# Designing a minibinder against a CesT family chaperone

A phenylalanine on a target loop offers its ring to two binder helices at once. It belongs to a Tir chaperone (CesT) family protein from Halodesulfovibrio, here paired with a 68-residue minibinder. All structures and outcomes on this page are predictions from a model, and none has been measured.

Target sequence: MDNHTIIQGVLKEFGKIIDLESLALNQDGSCKLMFDNELEINFELDQTTDSLFLISPVAVGNEKLFADALQLNLFWGELNGCRFILLGNTNVLALMRRIPVERFDLITLETELEKFLETVSVWKQAFENKLQEEQESASTSDQYMQNFMNRV

Starting binder: ELEELLKNPENRKIAEYYEGRAQRVISFLASIGGSISVETVRNFLSWFYVYLVALLKRRGRRRRYTII

That phenylalanine is target F75, met by binder V25 on helix 2 and F44 and F48 on helix 3. Binder W47 lies among target L65, L72 and F127, binder E19 reaches target Y144 and R151, and the binder's terminal strand touches target L20 and F35.

Each step mutates the parent, meaning the best binder so far, and is compared with it. Mutations carry forward only when the prediction improves.

## Step 1: Y49R/Y51F

What happens when two helix 3 tyrosines become arginine and phenylalanine?

Result: Predicted binding is improved, and this becomes the parent. Binder position 49 trades contact with target S141 and Y144 for a salt bridge to E133. Without the hydroxyl, F51 keeps target V122 and W123 and touches W76 instead of E78. The charge pair, the less polar ring or both may contribute.

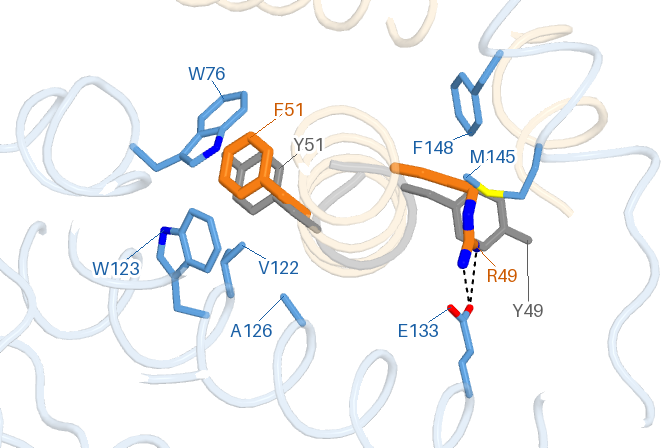
Y51F and Y49R near target W76, V122, W123 and E133, with old side chains gray, new ones orange and target residues blue. Throughout, dashed lines are the polar contacts of just the one model drawn; the discussion ignores those that don't recur across predictions.

## Step 2: V50P/R59H

How do proline in helix 3 and histidine in the following loop fare?

Result: They bring a predicted gain, and both are kept. Like valine, P50 rests on target N129 and K130, but it adds a backbone hydrogen bond to N129 and contact with E133. Binder position 59 has no lasting contact before or after, so proline is the likelier contributor.

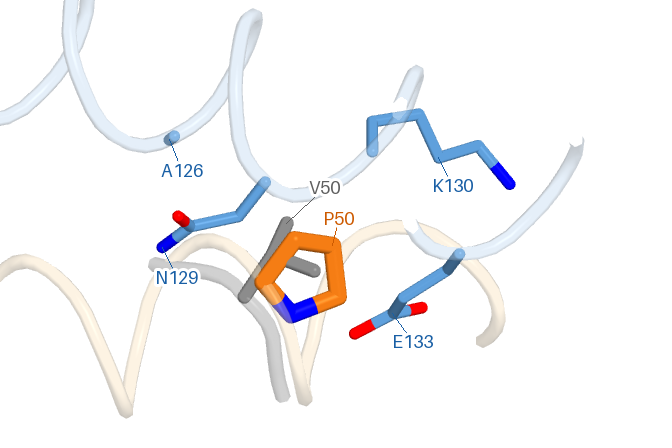
V50P beside target A126, N129, K130 and E133.

## Step 3: A54L/T66V

What follows from leucine in helix 3 and valine in the strand?

Result: The pair is expected to hurt and is dropped. L54 keeps target Q125 and A126 but loses alanine's contact with V122. The backbone at binder position 66 switches from target D36 to M34, and the binder shifts. Leucine may be too bulky where the helices meet.

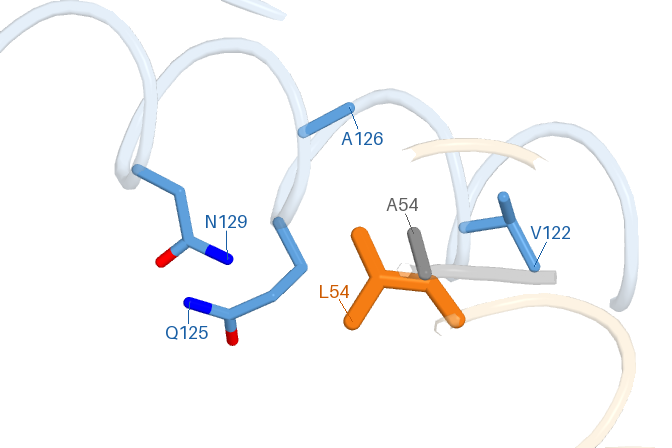
A54L against target V122, Q125, A126 and N129.

## Step 4: Y65H/T66K

Do histidine and lysine in the strand alter the prediction?

Result: Predicted binding is essentially unchanged, so the parent stays. H65 retains target D36, L117 and E118 while losing tyrosine's contacts with L39 and S121. K66 keeps threonine's backbone hydrogen bonds to target D36, which plausibly depend little on the side chain.

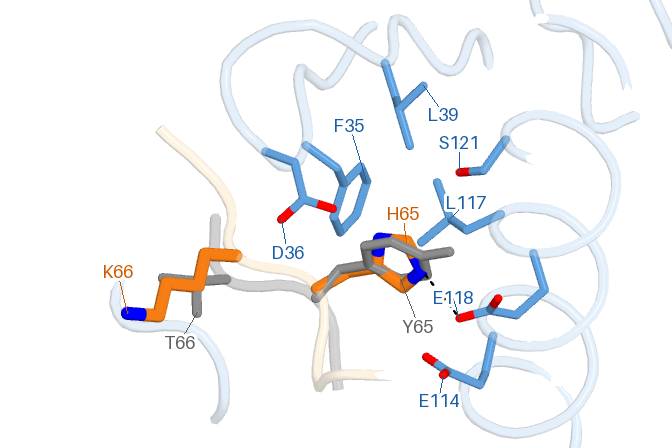
Y65H and T66K near target D36, L39, L117 and E118.

## Step 5: E19Q/A54G

What comes of glutamine in helix 2 and glycine in helix 3?

Result: A large predicted loss rules them out. Neutral Q19 gives up the salt bridge to target R151 and hydrogen bond to Y144, meeting M149 and V152 as the binder moves. G54 only grazes the target helix that alanine rested on. Lost charge pairing and glycine's tendency to loosen helices could both matter.

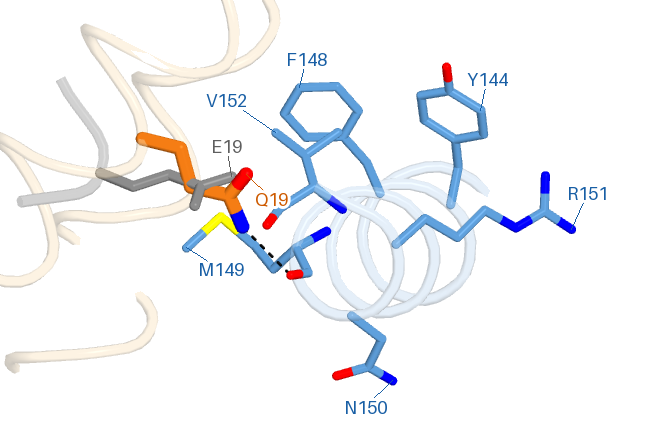
E19Q among target Y144, F148, M149, R151 and V152.

## Step 6: E19K/P50D

How does the binder respond to lysine in helix 2 and aspartate in helix 3?

Result: Predicted binding is reduced, and neither is kept. The binder shifts, and K19 bonds to the backbone of target F148 and R151, with the salt bridge gone. D50 pairs with target K130 but loses the backbone bond to N129 and sits near E133, where repulsion may offset the new attraction.

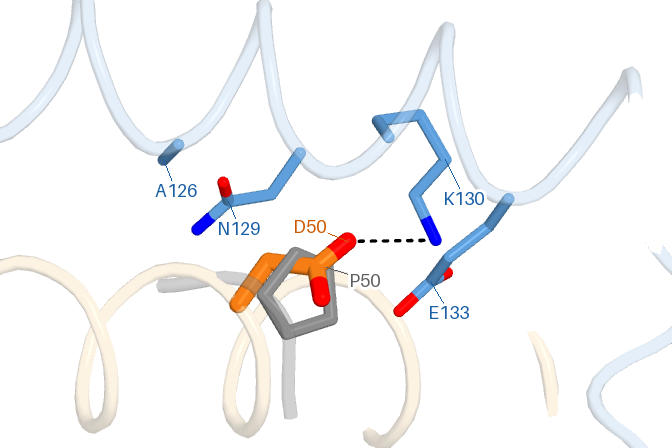
P50D beside target N129, K130 and E133.

## Step 7: R21F/F51V/L52I

What do phenylalanine in helix 2 and two beta-branched residues in helix 3 do?

Result: They are expected to reduce affinity sharply and are discarded. F21 touches target F75 and L79, as arginine does in the parent. The smaller V51 no longer reaches target V122, and I52 loses a faint contact with target Y144. Helix 2 also leaves target L74. Poorer filling and the lower helix preference of beta-branched residues are possible causes.

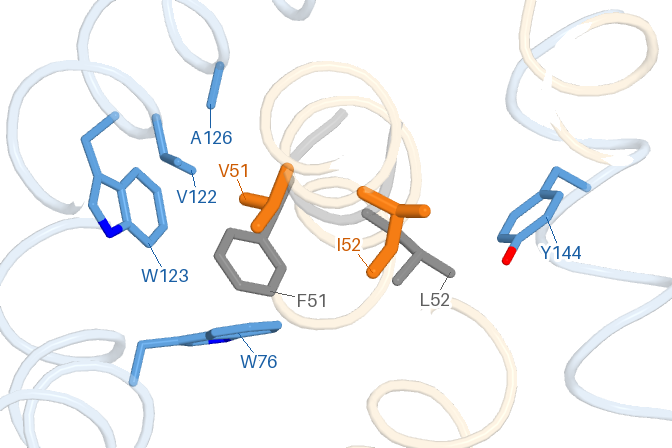
F51V and L52I near target W76, V122, W123 and Y144.

## Step 8: A22D/F44H

What is the effect of aspartate in helix 2 and histidine in helix 3?

Result: Predicted binding is greatly reduced, so the parent stands. D22 keeps target F148 but loses F75, while H44 keeps target F75 and exchanges Q71 for W76. Binder L2 and L6 lose target Y144. Placing a charge where alanine sits between aromatic rings is probably costly.

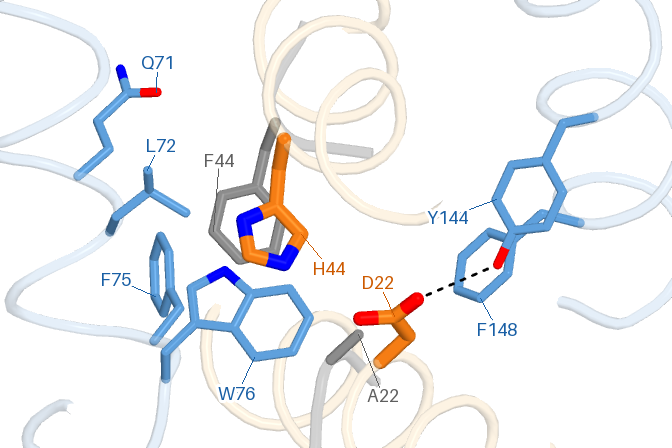
F44H and A22D near target Q71, F75, W76 and F148.

## Step 9: V25N/F44Y/R58Y

How does asparagine in helix 2 fare with tyrosines in helix 3 and the following loop?

Result: The trio is expected to enhance affinity and joins the parent. N25 stays on target F75 and trades L74 for a hydrogen bond to E78. Y44 also keeps target F75, though not Q71. Y58 replaces a salt bridge to target E118 with packing along E118, S121 and V122. The new hydrogen bond and broad ring may both help, but neither is tested alone.

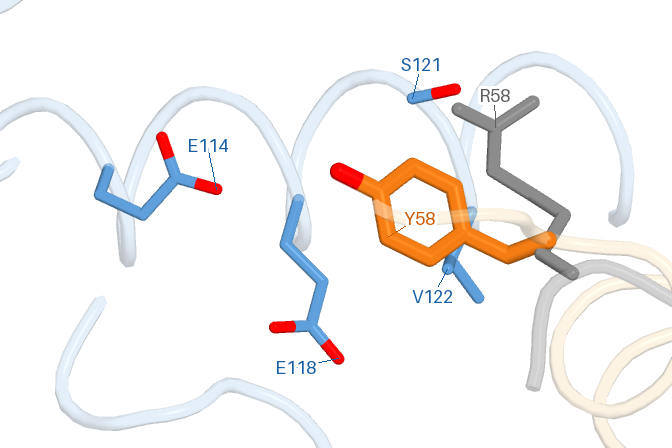
R58Y alongside target E118, S121 and V122.

## Step 10: A15V/S46V/R63S

What happens with valines in helices 2 and 3 and serine before the strand?

Result: The predicted loss is large, and nothing carries forward. V15 meets target Y144 more fully than alanine, but V46 cannot make serine's side-chain hydrogen bond to target K130. S63 loses the salt bridge to target D36, and binder N43 loses its bonds to target K64 and D68. These polar losses probably outweigh the added packing.

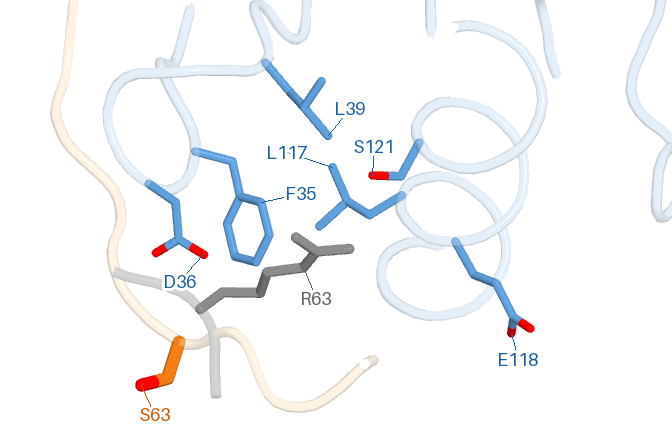
R63S near target F35 and D36.

## Step 11: R21K/P50N/I67A

What about lysine in helix 2, asparagine in helix 3 and alanine in the strand?

Result: This set is expected to hurt and is left behind. K21 keeps arginine's charge but loses its salt bridge to target E78. N50 hydrogen bonds to target E133 instead of N129. A67 loses isoleucine's contacts with target L20, S22 and L23, presumably because it is too short. Any of these could contribute.

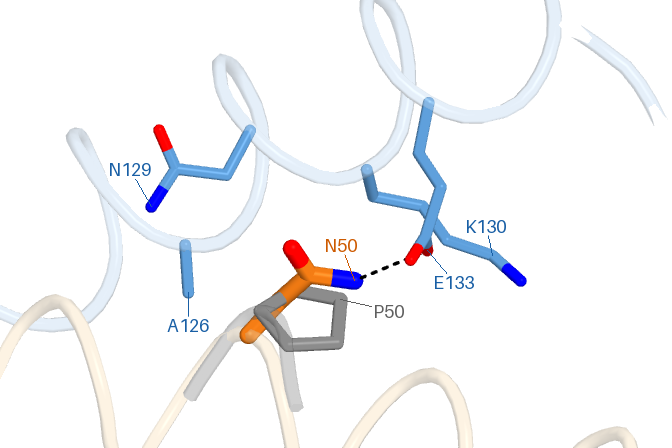
P50N beside target A126, N129, K130 and E133.

## Step 12: L55P/R62Q

How do proline late in helix 3 and glutamine in the next loop fare?

Result: Predicted binding falls steeply, and both are rejected. In the parent, L55 rests on target V122 and R62 brushes target D36. The mutant cannot be placed reliably, so its contacts are unknown. Proline lacks the backbone NH that a helix uses and may disrupt this stretch, although it is accommodated at binder position 50.

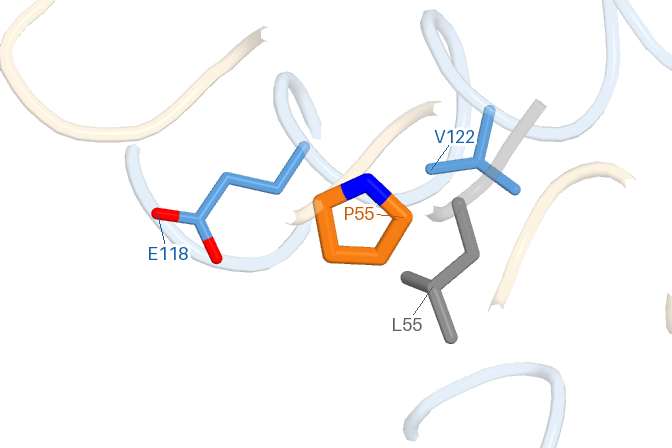
L55P near target E118 and V122.

## Step 13: I26L/G33T

Do leucine and threonine in helix 2 make a difference?

Result: Predicted binding stays about level, and the parent remains. L26 skims target V152 just as isoleucine does, and binder position 33 has no persistent contact with either residue. Both positions appear peripheral.

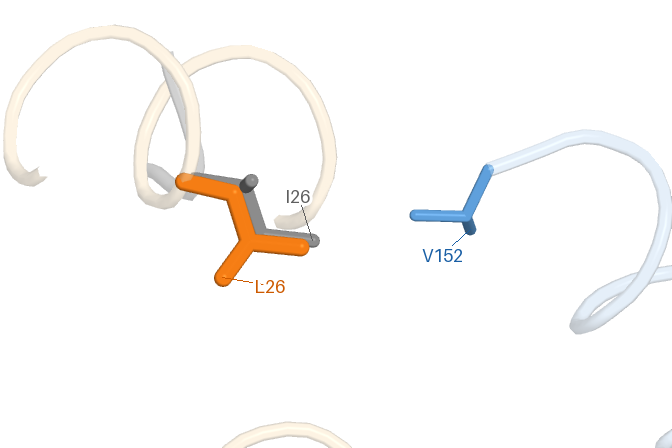
I26L next to target V152.

## Step 14: P50Y/R62K/Y65M

What follows from tyrosine in helix 3, lysine in the loop and methionine in the strand?

Result: A predicted loss keeps them out of the parent. Y50 covers the same target residues as proline but hydrogen bonds to E133 instead of N129. K62 loses a slight contact with target D36, and M65 keeps target F35 but not I18. Binder R21 also loses its salt bridge to target E78, so the cost may be spread out.

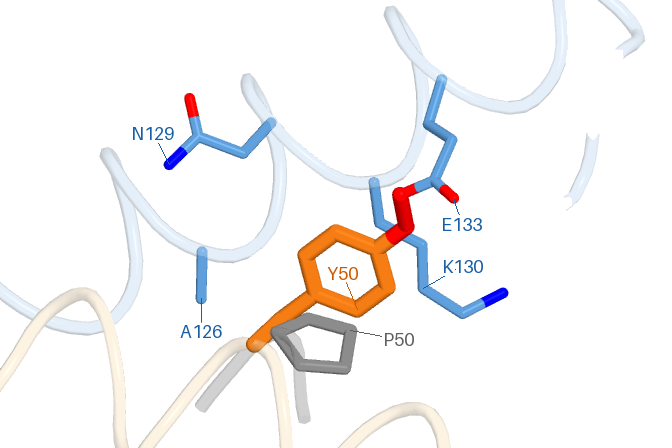
P50Y against target A126, N129, K130 and E133.

## Step 15: L29V/V53I

What if an aliphatic side chain shrinks in helix 2 and another grows in helix 3?

Result: Little change in affinity is expected, and neither is adopted. V29 keeps leucine's contact with target F75 and adds L74. I53, like valine, hardly reaches target N129. Both sites seem to tolerate small changes in size.

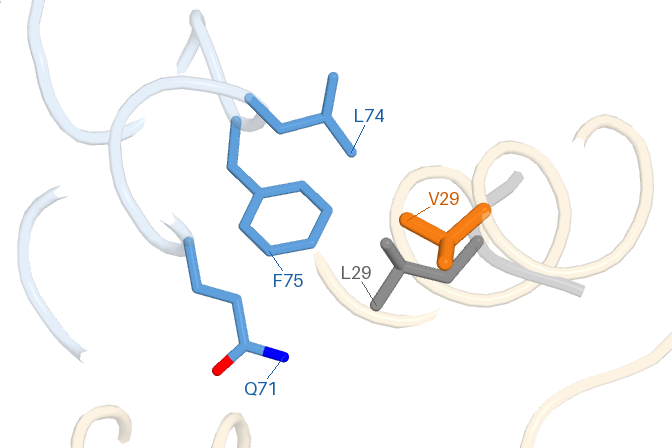
L29V near target Q71, L74 and F75.

## Step 16: E3V/A15Q

How does the design respond to valine in helix 1 and glutamine in helix 2?

Result: Predicted binding is reduced, so the pair is dropped. V3 removes a like charge near target D142 but also loses the hydrogen bond to the Q143 backbone. Q15, like alanine, only brushes target Y144, while binder L6 and E19 lose their packing against that ring. A looser hold on this segment may explain the result.

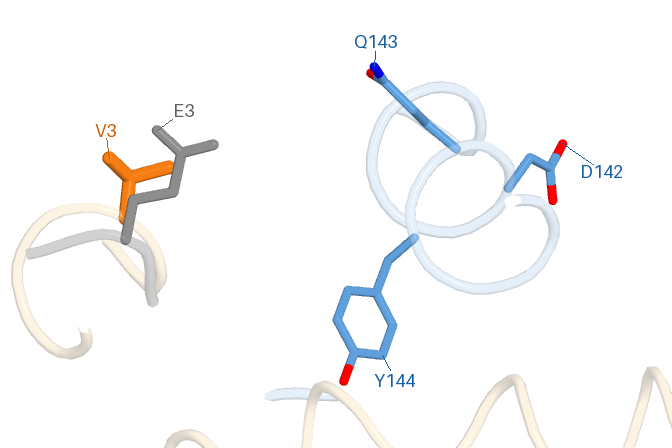
E3V near target D142, Q143 and Y144.

## Step 17: L45F/F51I

What happens when helix 3 gains a ring at one position and gives one up at another?

Result: The exchange is expected to hurt badly and is discarded. F45 touches target F148, M149 and V152, as leucine does. I51 keeps target W123 and gains W76 but loses E78 and V122, and binder R21 loses its salt bridge to target E78. Together with step 7, this suggests that position 51 needs a ring, though neither step isolates it.

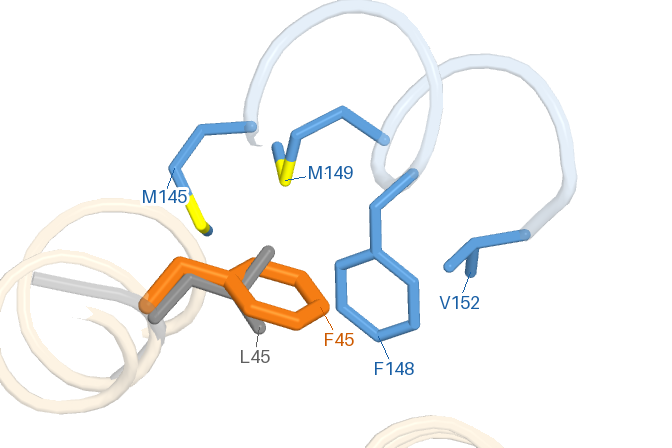
L45F among target M145, F148, M149 and V152.

## Step 18: Y18F/L55Y

What do phenylalanine in helix 2 and tyrosine in helix 3 do?

Result: Predicted binding is roughly unchanged, and the parent is retained. F18 still lies against target E78, suggesting that the hydroxyl is dispensable. Y55 touches target V122 less than leucine does, while binder K57 and Y58 pick up target Q125, perhaps compensating.

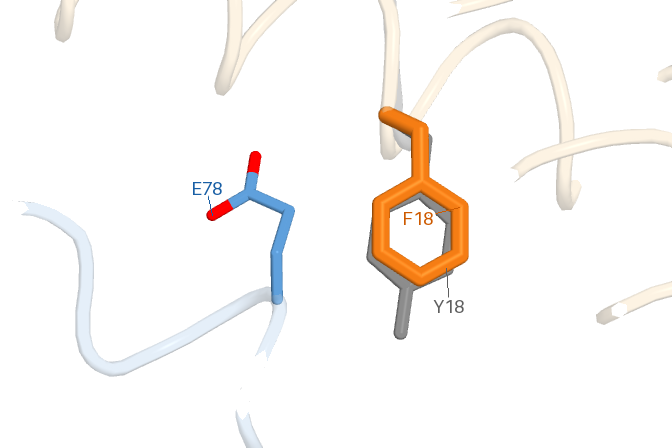
Y18F beside target E78.

## Step 19: E3D/R62Y/T66M

What comes of aspartate in helix 1, tyrosine in the loop and methionine in the strand?

Result: There is no clear predicted gain or loss, so the parent stays. D3 keeps the bond to the target Q143 backbone and adds one to Y144. Where arginine grazes target D36, Y62 spreads over target F35, D36, L39 and L117 and bonds to S121. M66 preserves backbone pairing with target M34. The added contacts do not explain the flat outcome.

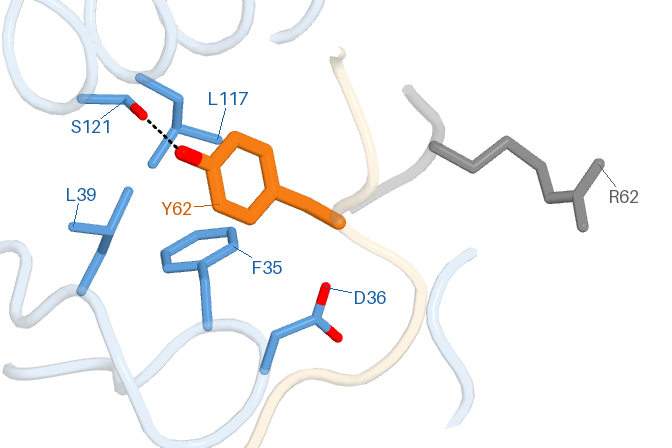
R62Y near target F35, D36, L39, L117 and S121, with the old binder laid onto the new pose.

## Which design comes out best?

The step 9 design is best, carrying V25N/F44Y/Y49R/V50P/Y51F/R58Y/R59H. Its predicted binding is much improved over the start, and its interface is modelled with confidence.

Final binder: ELEELLKNPENRKIAEYYEGRAQRNISFLASIGGSISVETVRNYLSWFRPFLVALLKYHGRRRRYTII

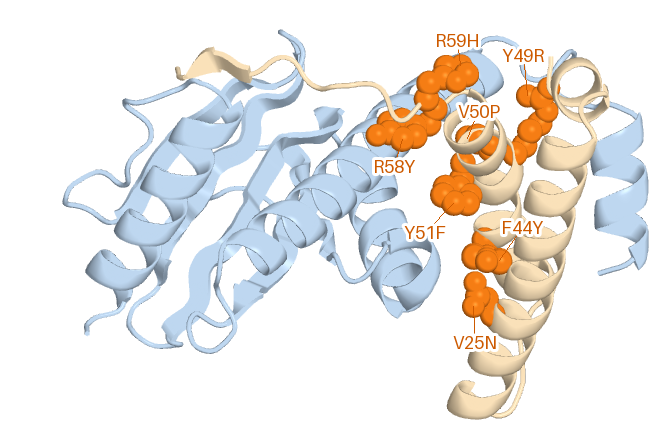
The whole final complex, with the target pale blue, the binder pale orange and side chains that differ from the start as orange spheres.

## What does this target want from a binder?

The predictions favor a hydrophobic center on binder helix 3. W47 lies among target L65, L72, W123 and F127, while L45 and F48 meet target F148; W47 and F48 are never varied. Because mutations come in groups, the preferences are inferences: phenylalanine at binder position 51 against target V122 and W123, alanine at 54, proline at 50, and tyrosine or phenylalanine at 44 against target F75.

Around that center, the predictions favor matched polar partners: binder E19 with target R151, R21 and N25 with target E78, S46 with target K130, R49 with target E133, and R63 with target D36. An acidic residue at binder position 3 bonds to the target backbone, Y58 extends the packing, and the strand pairs with target M34 while binder I67 covers target L20 and L23.

The predictions disfavor designs that remove the charge at binder position 19, add one at 22, put a beta-branched residue at 51, use glycine or leucine at 54, or place proline at 55. Extra contacts at the edge do not by themselves bring a predicted gain.